# A helical minibinder against a Streptomyces HINT domain protein

The starting design was a 74-residue, three-helix minibinder, modelled against the strands and loops of a polymorphic toxin-type HINT domain-containing protein from Streptomyces.

Starting design: EEEEEEEEILKFFKEGLKYMRENLSKEERRRELENIYRILAAFLKNEDNDEAIKILMRAYKRYVEAEMEELEEQ

Target: MRTRPCKCFLAGTDVLMADGKTTKNIEDVELGDKVLATDPKPGETSPHEVTRLIRTEGDKNFNELSIAAPNGIEHLTATHEHPFWAPSEHDWVPAGDLKPGMTLRTDDGSTVIVTRNRAFTKQTRTYNLTIDKLHTYYVLAGSTPVLVHNSGDDARFRYLDRPGFSN

In silico complex, binder last:
Amino acid sequence: MRTRPCKCFLAGTDVLMADGKTTKNIEDVELGDKVLATDPKPGETSPHEVTRLIRTEGDKNFNELSIAAPNGIEHLTATHEHPFWAPSEHDWVPAGDLKPGMTLRTDDGSTVIVTRNRAFTKQTRTYNLTIDKLHTYYVLAGSTPVLVHNSGDDARFRYLDRPGFSN
Amino acid sequence: EEEEEEEEILKFFKEGLKYMRENLSKEERRRELENIYRILAAFLKNEDNDEAIKILMRAYKRYVEAEMEELEEQ
Repeated sequence: MRTRPCKCFLAGTDVLMADGKTTKNIEDVELGDKVLATDPKPGETSPHEVTRLIRTEGDKNFNELSIAAPNGIEHLTATHEHPFWAPSEHDWVPAGDLKPGMTLRTDDGSTVIVTRNRAFTKQTRTYNLTIDKLHTYYVLAGSTPVLVHNSGDDARFRYLDRPGFSN
Repeated sequence: EEEEEEEEILKFFKEGLKYMRENLSKEERRRELENIYRILAAFLKNEDNDEAIKILMRAYKRYVEAEMEELEEQ
């Protein structure tokens, strides 16, 4: 049985709320909640509303990311397809394509560094959100919020090495 | 086995820096090198961080320093 792609996180993944300080587990976020969101091109950060709650069952491919932050190595698990903003690539990169040395954007505009990426499969319920207008939000690796997209339909997210696609 | 993993990580660090040189604008590359440098420096100053990982971060920091020097010569 093949795994089904989704852009999702495990239960217990924390989401940074609109005040830029408090968090909720992703499974506890409600319609109408406001989250902090950033448009990474041009770097505009503002509160935006959760307009859809997404829950997906079944077998999934996951990536456990290890990231270096000032206080240590922190971890975040996402499905293979989930896009992260990678300033080092100047593009959205699916979790499964993150390599050591690539960077991720934090909520204050600073960066953290991917050091490892462990792939595995698991059958479990996962979660995602739809955010109005910007379609981005922050999820926490340990204590560090990192910028993700709720959709990866833009082909530029997949591969920066595709010639001419994003002209 | 651990040595193979470390060598692969260092290879990715170098490939990532090469990617930035070839694909980012000069200003984007400068900003990212500075951001990477700041995080590496902070990580290395923290006495509680794992020494084996610090070895990799020191190597990465040296690579970043070389890229920053090359950028300023342009």

The binder's first helix ran past target Pro100 and Gly101 toward Ser88 and Glu89. Its second crossed target Thr103, Thr111 and Ile113 to reach the Pro70 loop, and its third touched target Ile73, Gly101 and Ile113. Throughout, cited residues numbered 68 or higher are the target's, and the others are the binder's.

All structures and outcomes were computed, and none was measured experimentally. Each design was made from, and compared with, the best so far, called the template.

## The first two helices over Gly101 and Thr103

G16Q added a side chain to the first helix where Gly16 had made no steady contact. The predicted verdict was essentially unchanged binding. Gln16 hydrogen-bonded to target Ser88 and Glu89 and lay against Gly101 and Met102, but these contacts brought no clear gain, and the template stayed.

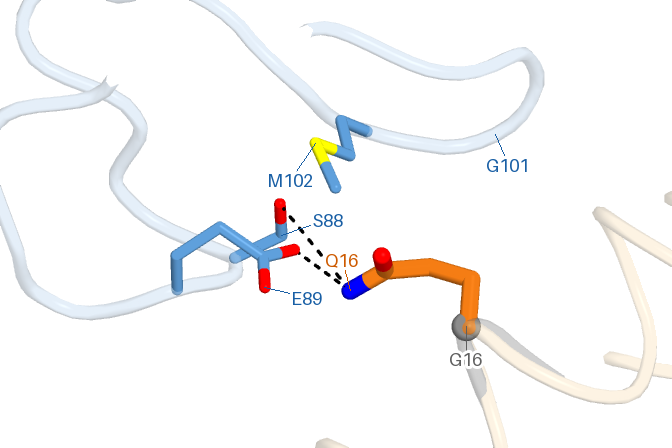
G16Q, with the old side chain in gray, the new in orange, and target Ser88, Glu89, Gly101 and Met102 in blue. In every panel, a dashed line is a polar contact in that particular model; some don't hold up in repeat predictions, and the text doesn't count them.

F13R replaced a ring resting on target Pro100 and Gly101. Modelled binding came out far weaker than the template's. Arg13 formed a salt bridge with Glu89 but left Pro100, as did binder Phe12, suggesting that a charge pair could not repay the lost nonpolar packing.

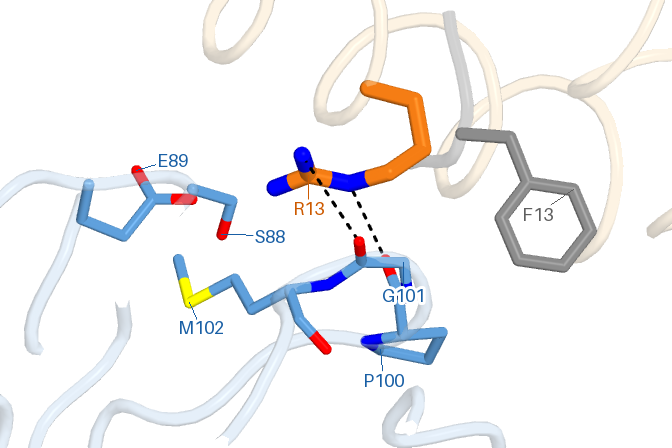
F13R beside target Glu89, Pro100, Gly101 and Met102.

The next design combined F13Y over target Pro100, L24I at His90, E32R at Pro87, Ser88 and Thr103, and I36R at Thr103. It was predicted to reduce affinity sharply. No reliable pose emerged. Two arginines may have crowded the surface around Thr103, although no single mutation could be blamed.

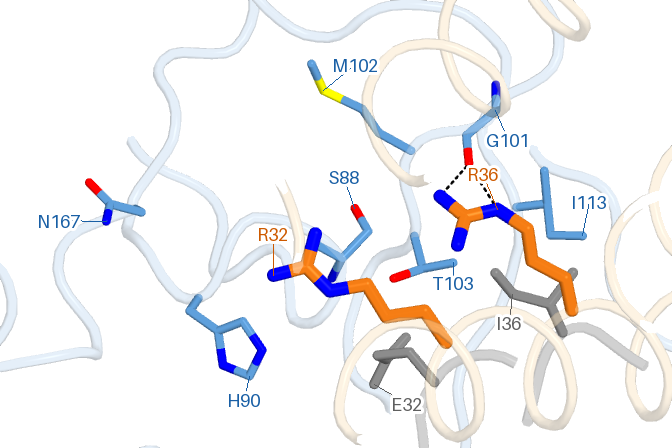
E32R and I36R, with target Ser88, His90, Thr103 and Ile113.

I36G alone removed a second-helix side chain that lay on target Thr103. The calculation placed it far below the template. Gly36 only grazed Thr111, and binder Asn35 lost its contact there. Glycine probably left a hollow and may also have loosened the helix.

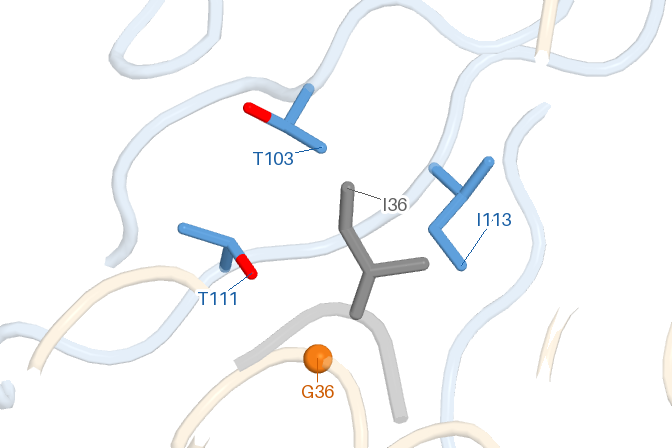
I36G opposite target Thr103, Thr111 and Ile113.

## The first helix, from Pro100 to Glu89

F12P replaced a ring touching target Lys99 and Pro100. In the model, this design performed like the template, which was retained. Pro12 kept only Lys99, and binder Ile9 and Phe13 left Pro100, but new contacts with His90, Gly109 and Ala69 may have compensated. Proline usually strains a helix, so this tolerance may not generalize.

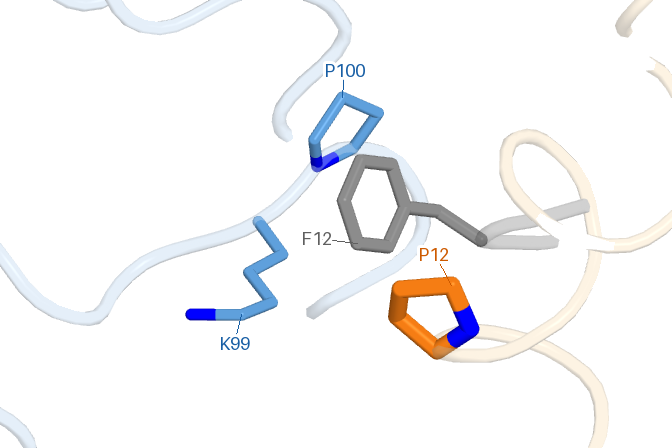
F12P next to target Lys99 and Pro100.

I9L changed the branching of another side chain on target Pro100. The computed verdict was improved binding, and this design became the template. Leu9 still met Pro100, while binder Glu32 gained a hydrogen bond to Thr111 and Leu24 reached Ser88. The Glu5 salt bridge to target Arg116 and the Tyr60 hydrogen bond to Gly101 were lost. Leucine suits helices better than isoleucine and may have let the binder settle differently.

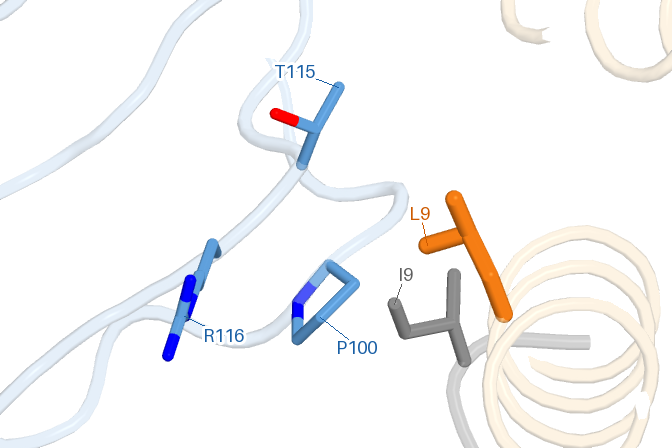
I9L near target Pro100, Thr115 and Arg116.

Y19W enlarged a ring lying against target Glu89. Predicted binding came out much weaker. Trp19 kept Glu89 and added Arg162, but binder Glu32 lost its hold on Thr103 and Leu24 left Ser88. In this background, the larger ring may have disturbed the seating of the second helix.

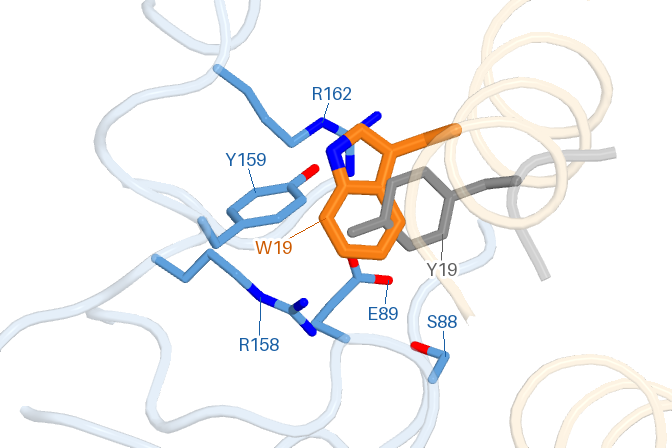
Y19W with target Ser88, Glu89 and Arg162.

## The second helix, from the Pro70 loop to the threonines

F43M substituted a flexible chain for the ring on target Ala68, Gly72 and Ile73. It was predicted to reduce affinity greatly. Met43 touched the same residues, so its own contacts did not explain the loss. Binder Met20 and Leu24 left Ser88, hinting that the rigid ring had helped to orient the whole binder.

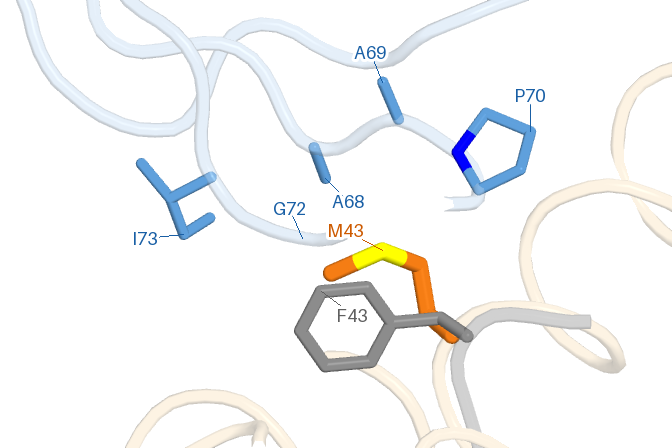
F43M against target Ala68, Gly72 and Ile73.

F43M was then joined by F12L at target Pro100, A42H at Pro70, and R38Y, where arginine had only skimmed Ser110. Modelling placed the combination far below the template. It yielded no dependable pose. F43M had already been costly alone, and histidine may have been too bulky beside Pro70.

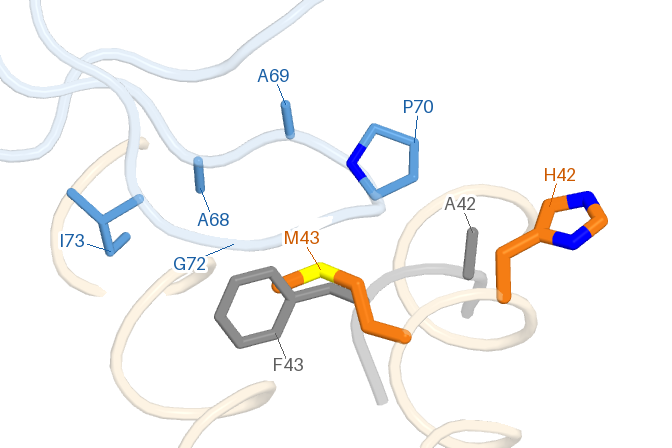
F43M and A42H laid onto the earlier design's pose, beside target Ala68, Pro70, Gly72 and Ile73.

E32R reversed the charge of a residue that touched target Pro87 and hydrogen-bonded to Thr103 and Thr111. The design was predicted to underperform the template severely, and its placement was uncertain. Glutamate can accept hydrogen bonds from threonine hydroxyls, a role that arginine, a longer side chain and a donor, presumably could not fill.

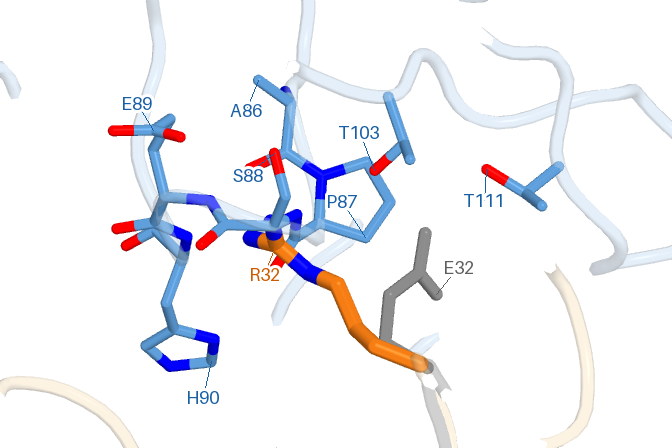
E32R laid onto the earlier design's pose, near target Pro87, Thr103 and Thr111.

## Across the three-helix face

G16Q, at the contact-free glycine, and Y19W, at target Glu89, returned alongside I39M and I53M. Ile39 had touched target Ala69, Pro70 and Thr111, and Ile53 had touched Ile73. The predicted verdict was improved binding, and all four entered the template. Met39 extended its reach to Ala68 and Ile113, Gln16 hydrogen-bonded to Glu89, and Trp19 and Met53 kept their predecessors' partners. Methionine at 39 may have filled the space between strands more fully, but its share was not isolated. Mutations that had been neutral or harmful alone were thus carried forward in company.

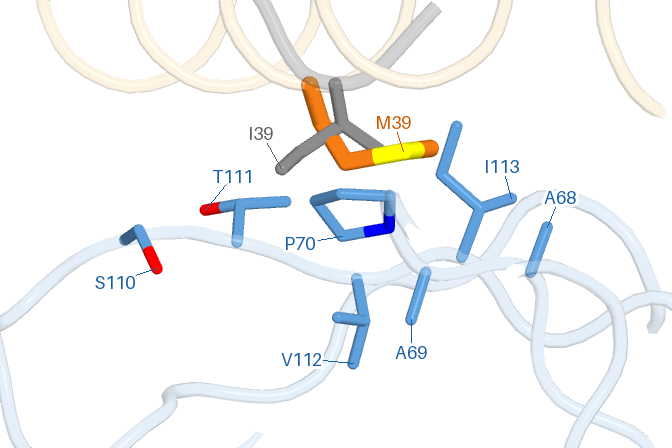
I39M among target Ala68, Ala69, Pro70, Thr111 and Ile113.

The following design made F13M over target Pro100, Gly101 and Ile113, M20F at Ser88, E32V at Thr103 and Thr111, and M53Q at Ile73. Computed binding came out far weaker. Phe20 and Gln53 kept their partners, but Met13 hardly reached the target and Val32 met only Ser88. Losing both the ring at 13 and the threonine hydrogen bonds was a plausible cause.

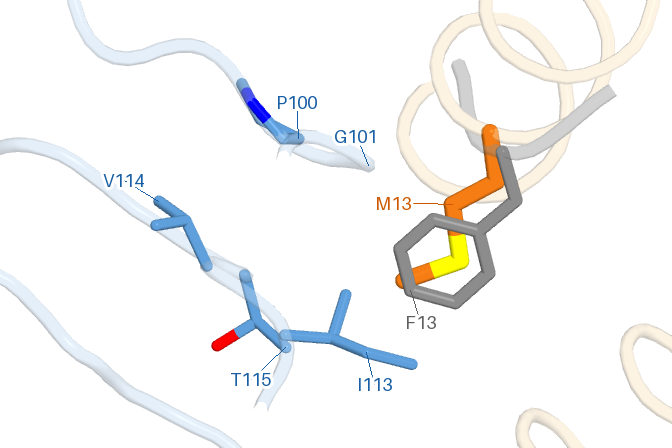
F13M above target Pro100, Gly101 and Ile113.

F12D, Q16Y, L24P and I36M altered residues touching target Pro100, Glu89, Ser88 and Thr103, respectively. Together they were predicted to reduce affinity steeply. Tyr16 touched Ser88 without bonding to Glu89, Pro24 made no lasting contact, and Asp12 and Met36 made only marginal ones. Binder Phe13 also left Pro100 and Ile113, suggesting a broadly loosened interface.

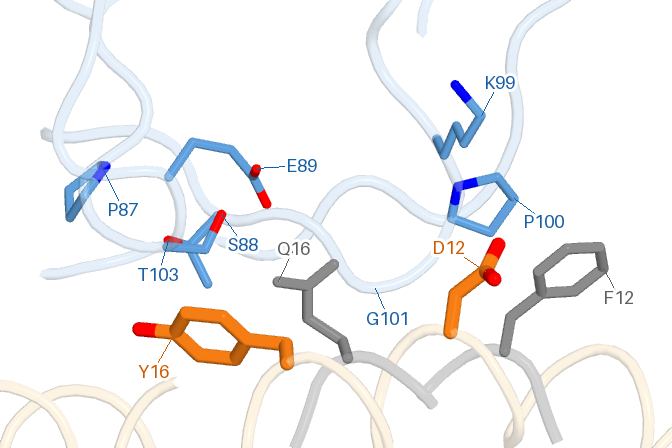
Q16Y and F12D with target Ser88, Glu89, Lys99 and Pro100.

Next came L9M at target Pro100 and Thr115, Q16R at Ser88, Glu89, Gly101 and Met102, N35D loosely beside Gly109 and Thr111, and Y63H, which had no steady partner. The prediction placed this design below the template. Arg16 formed a salt bridge with Glu89, but Met9 left Pro100 and binder Glu32 lost its hydrogen bond to Thr103. Again, a new charge pair apparently did not offset losses elsewhere.

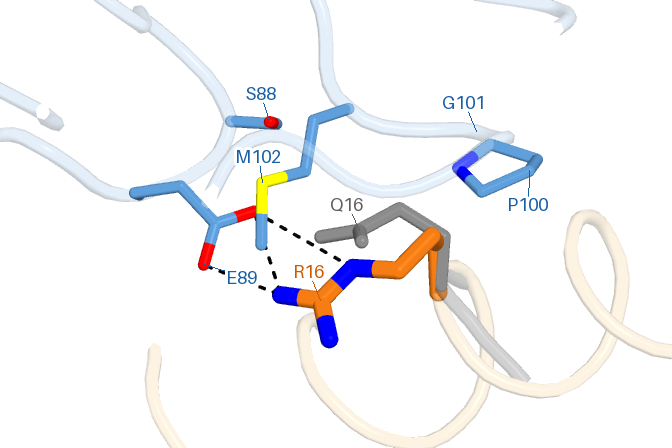
Q16R facing target Glu89, Gly101 and Met102.

W19H at target Glu89 was combined with E32Y at the threonines, N35Q near Thr111, and N46T, which replaced a loop residue hydrogen-bonded to Asn71 and the Pro70 backbone. The modelled design underperformed the template. It took a different pose, with Tyr32 on Asp108 and Ser110, Gln35 on Pro70, Thr46 on Ile73 and His19 disengaged. The former hydrogen bonds had probably helped to fix the binder's position.

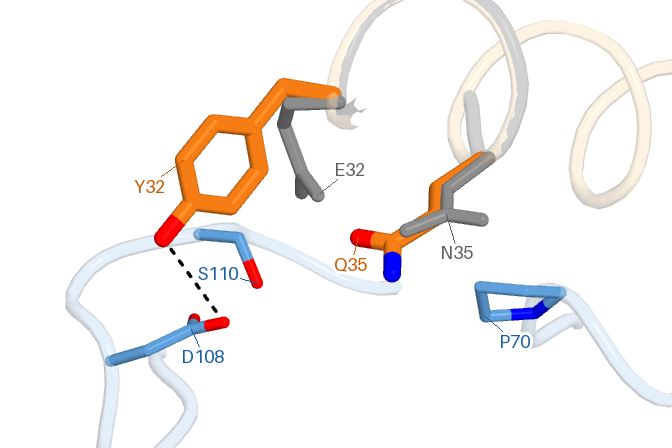
E32Y and N35Q near target Pro70, Asp108 and Ser110, with the old binder laid onto the new pose.

L9H and F13I changed side chains on target Pro100, while Q16S and E28Q changed the hydrogen-bond partners of Glu89 and His90. The computed verdict was greatly reduced binding. His9 and Ser16 bonded to the backbone of Thr115 and Gly101, respectively, but Ile13 and Gln28 scarcely touched the target. The new bonds seemingly could not replace the lost contacts.

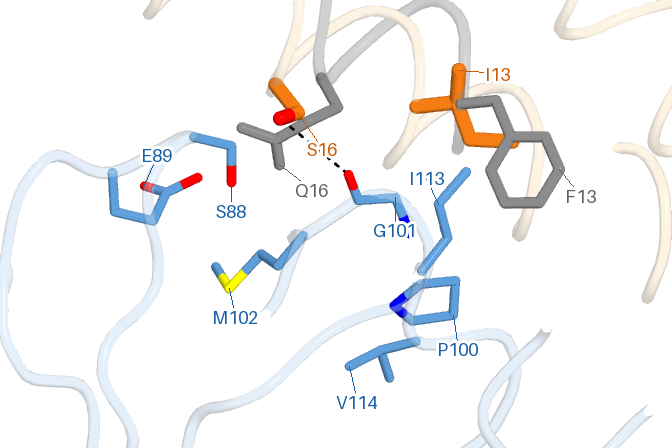
Q16S and F13I beside target Glu89, Pro100, Gly101 and Ile113.

L9I and W19Y restored the starting residues at target Pro100 and Glu89, accompanied by E7K and I55G at positions without steady contacts. The design was predicted to roughly preserve affinity, and the template stayed. Tyr19 held Glu89, Ile9 merely brushed Thr115, and binder Glu5 regained its salt bridge with Arg116. Neither Leu9 nor Trp19 appeared indispensable here, although opposing effects may have cancelled.

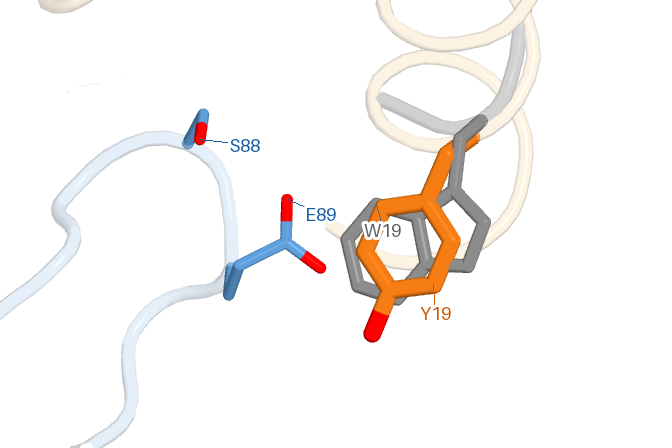
W19Y alongside target Ser88 and Glu89.

F13L, E32A, I36E and F43L replaced residues over target Pro100, the threonine pair, Thr103 and Ile73, respectively. The calculation placed the design far below the template. Leu13 lost Pro100, Ala32 had no steady partner, Glu36 made only glancing contacts, and Leu43 met just Ala68. Smaller side chains probably left gaps, and glutamate at 36 did not take over the hydrogen bonds of Glu32.

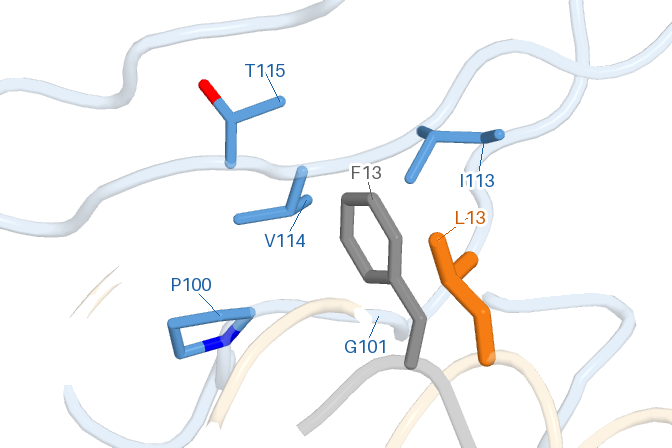
F13L over target Pro100, Gly101 and Ile113.

## The interface as a whole

The best design carried I9L, G16Q, Y19W, I39M and I53M, and was predicted to bind far better than the starting design, with a confidently modelled interface.

Final design: EEEEEEEELLKFFKEQLKWMRENLSKEERRRELENIYRMLAAFLKNEDNDEAMKILMRAYKRYVEAEMEELEEQ

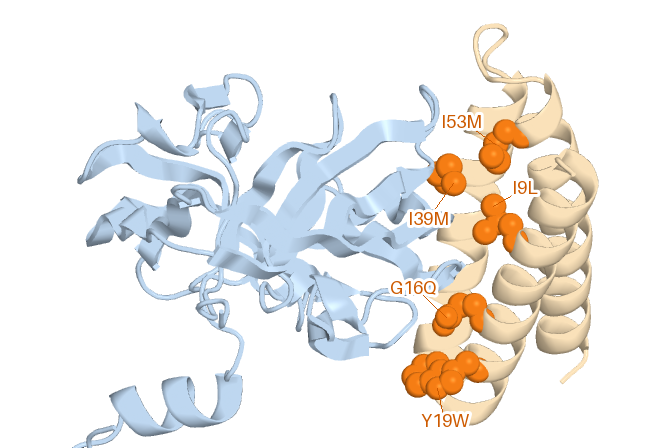
The final complex, with the target in pale blue, the binder in pale orange and the side chains that differ from the start as orange spheres.

The predictions favored close nonpolar packing around a few well-placed hydrogen bonds. Single mutations gave the clearest support to four binder residues: aromatic Phe13 over target Pro100 and Gly101, the acceptor Glu32 between Thr103 and Thr111, aliphatic Ile36 on Thr103, and aromatic Phe43 against Gly72 and Ile73. Leucine was favored at 9, at least in the starting background, whereas Gln16, Trp19, Met39 and Met53 were supported only as a set. Binder Glu28, Asn46 and Asn49 supplied flanking hydrogen bonds that were never tested singly.

The predictions disfavored arginine at 13 or 32, glycine at 36, loss of the ring at 43, and tryptophan at 19 without its companion mutations. They also weighed against gaining a salt bridge to target Glu89 at the expense of the packing on Pro100 or the hydrogen bond to Thr103.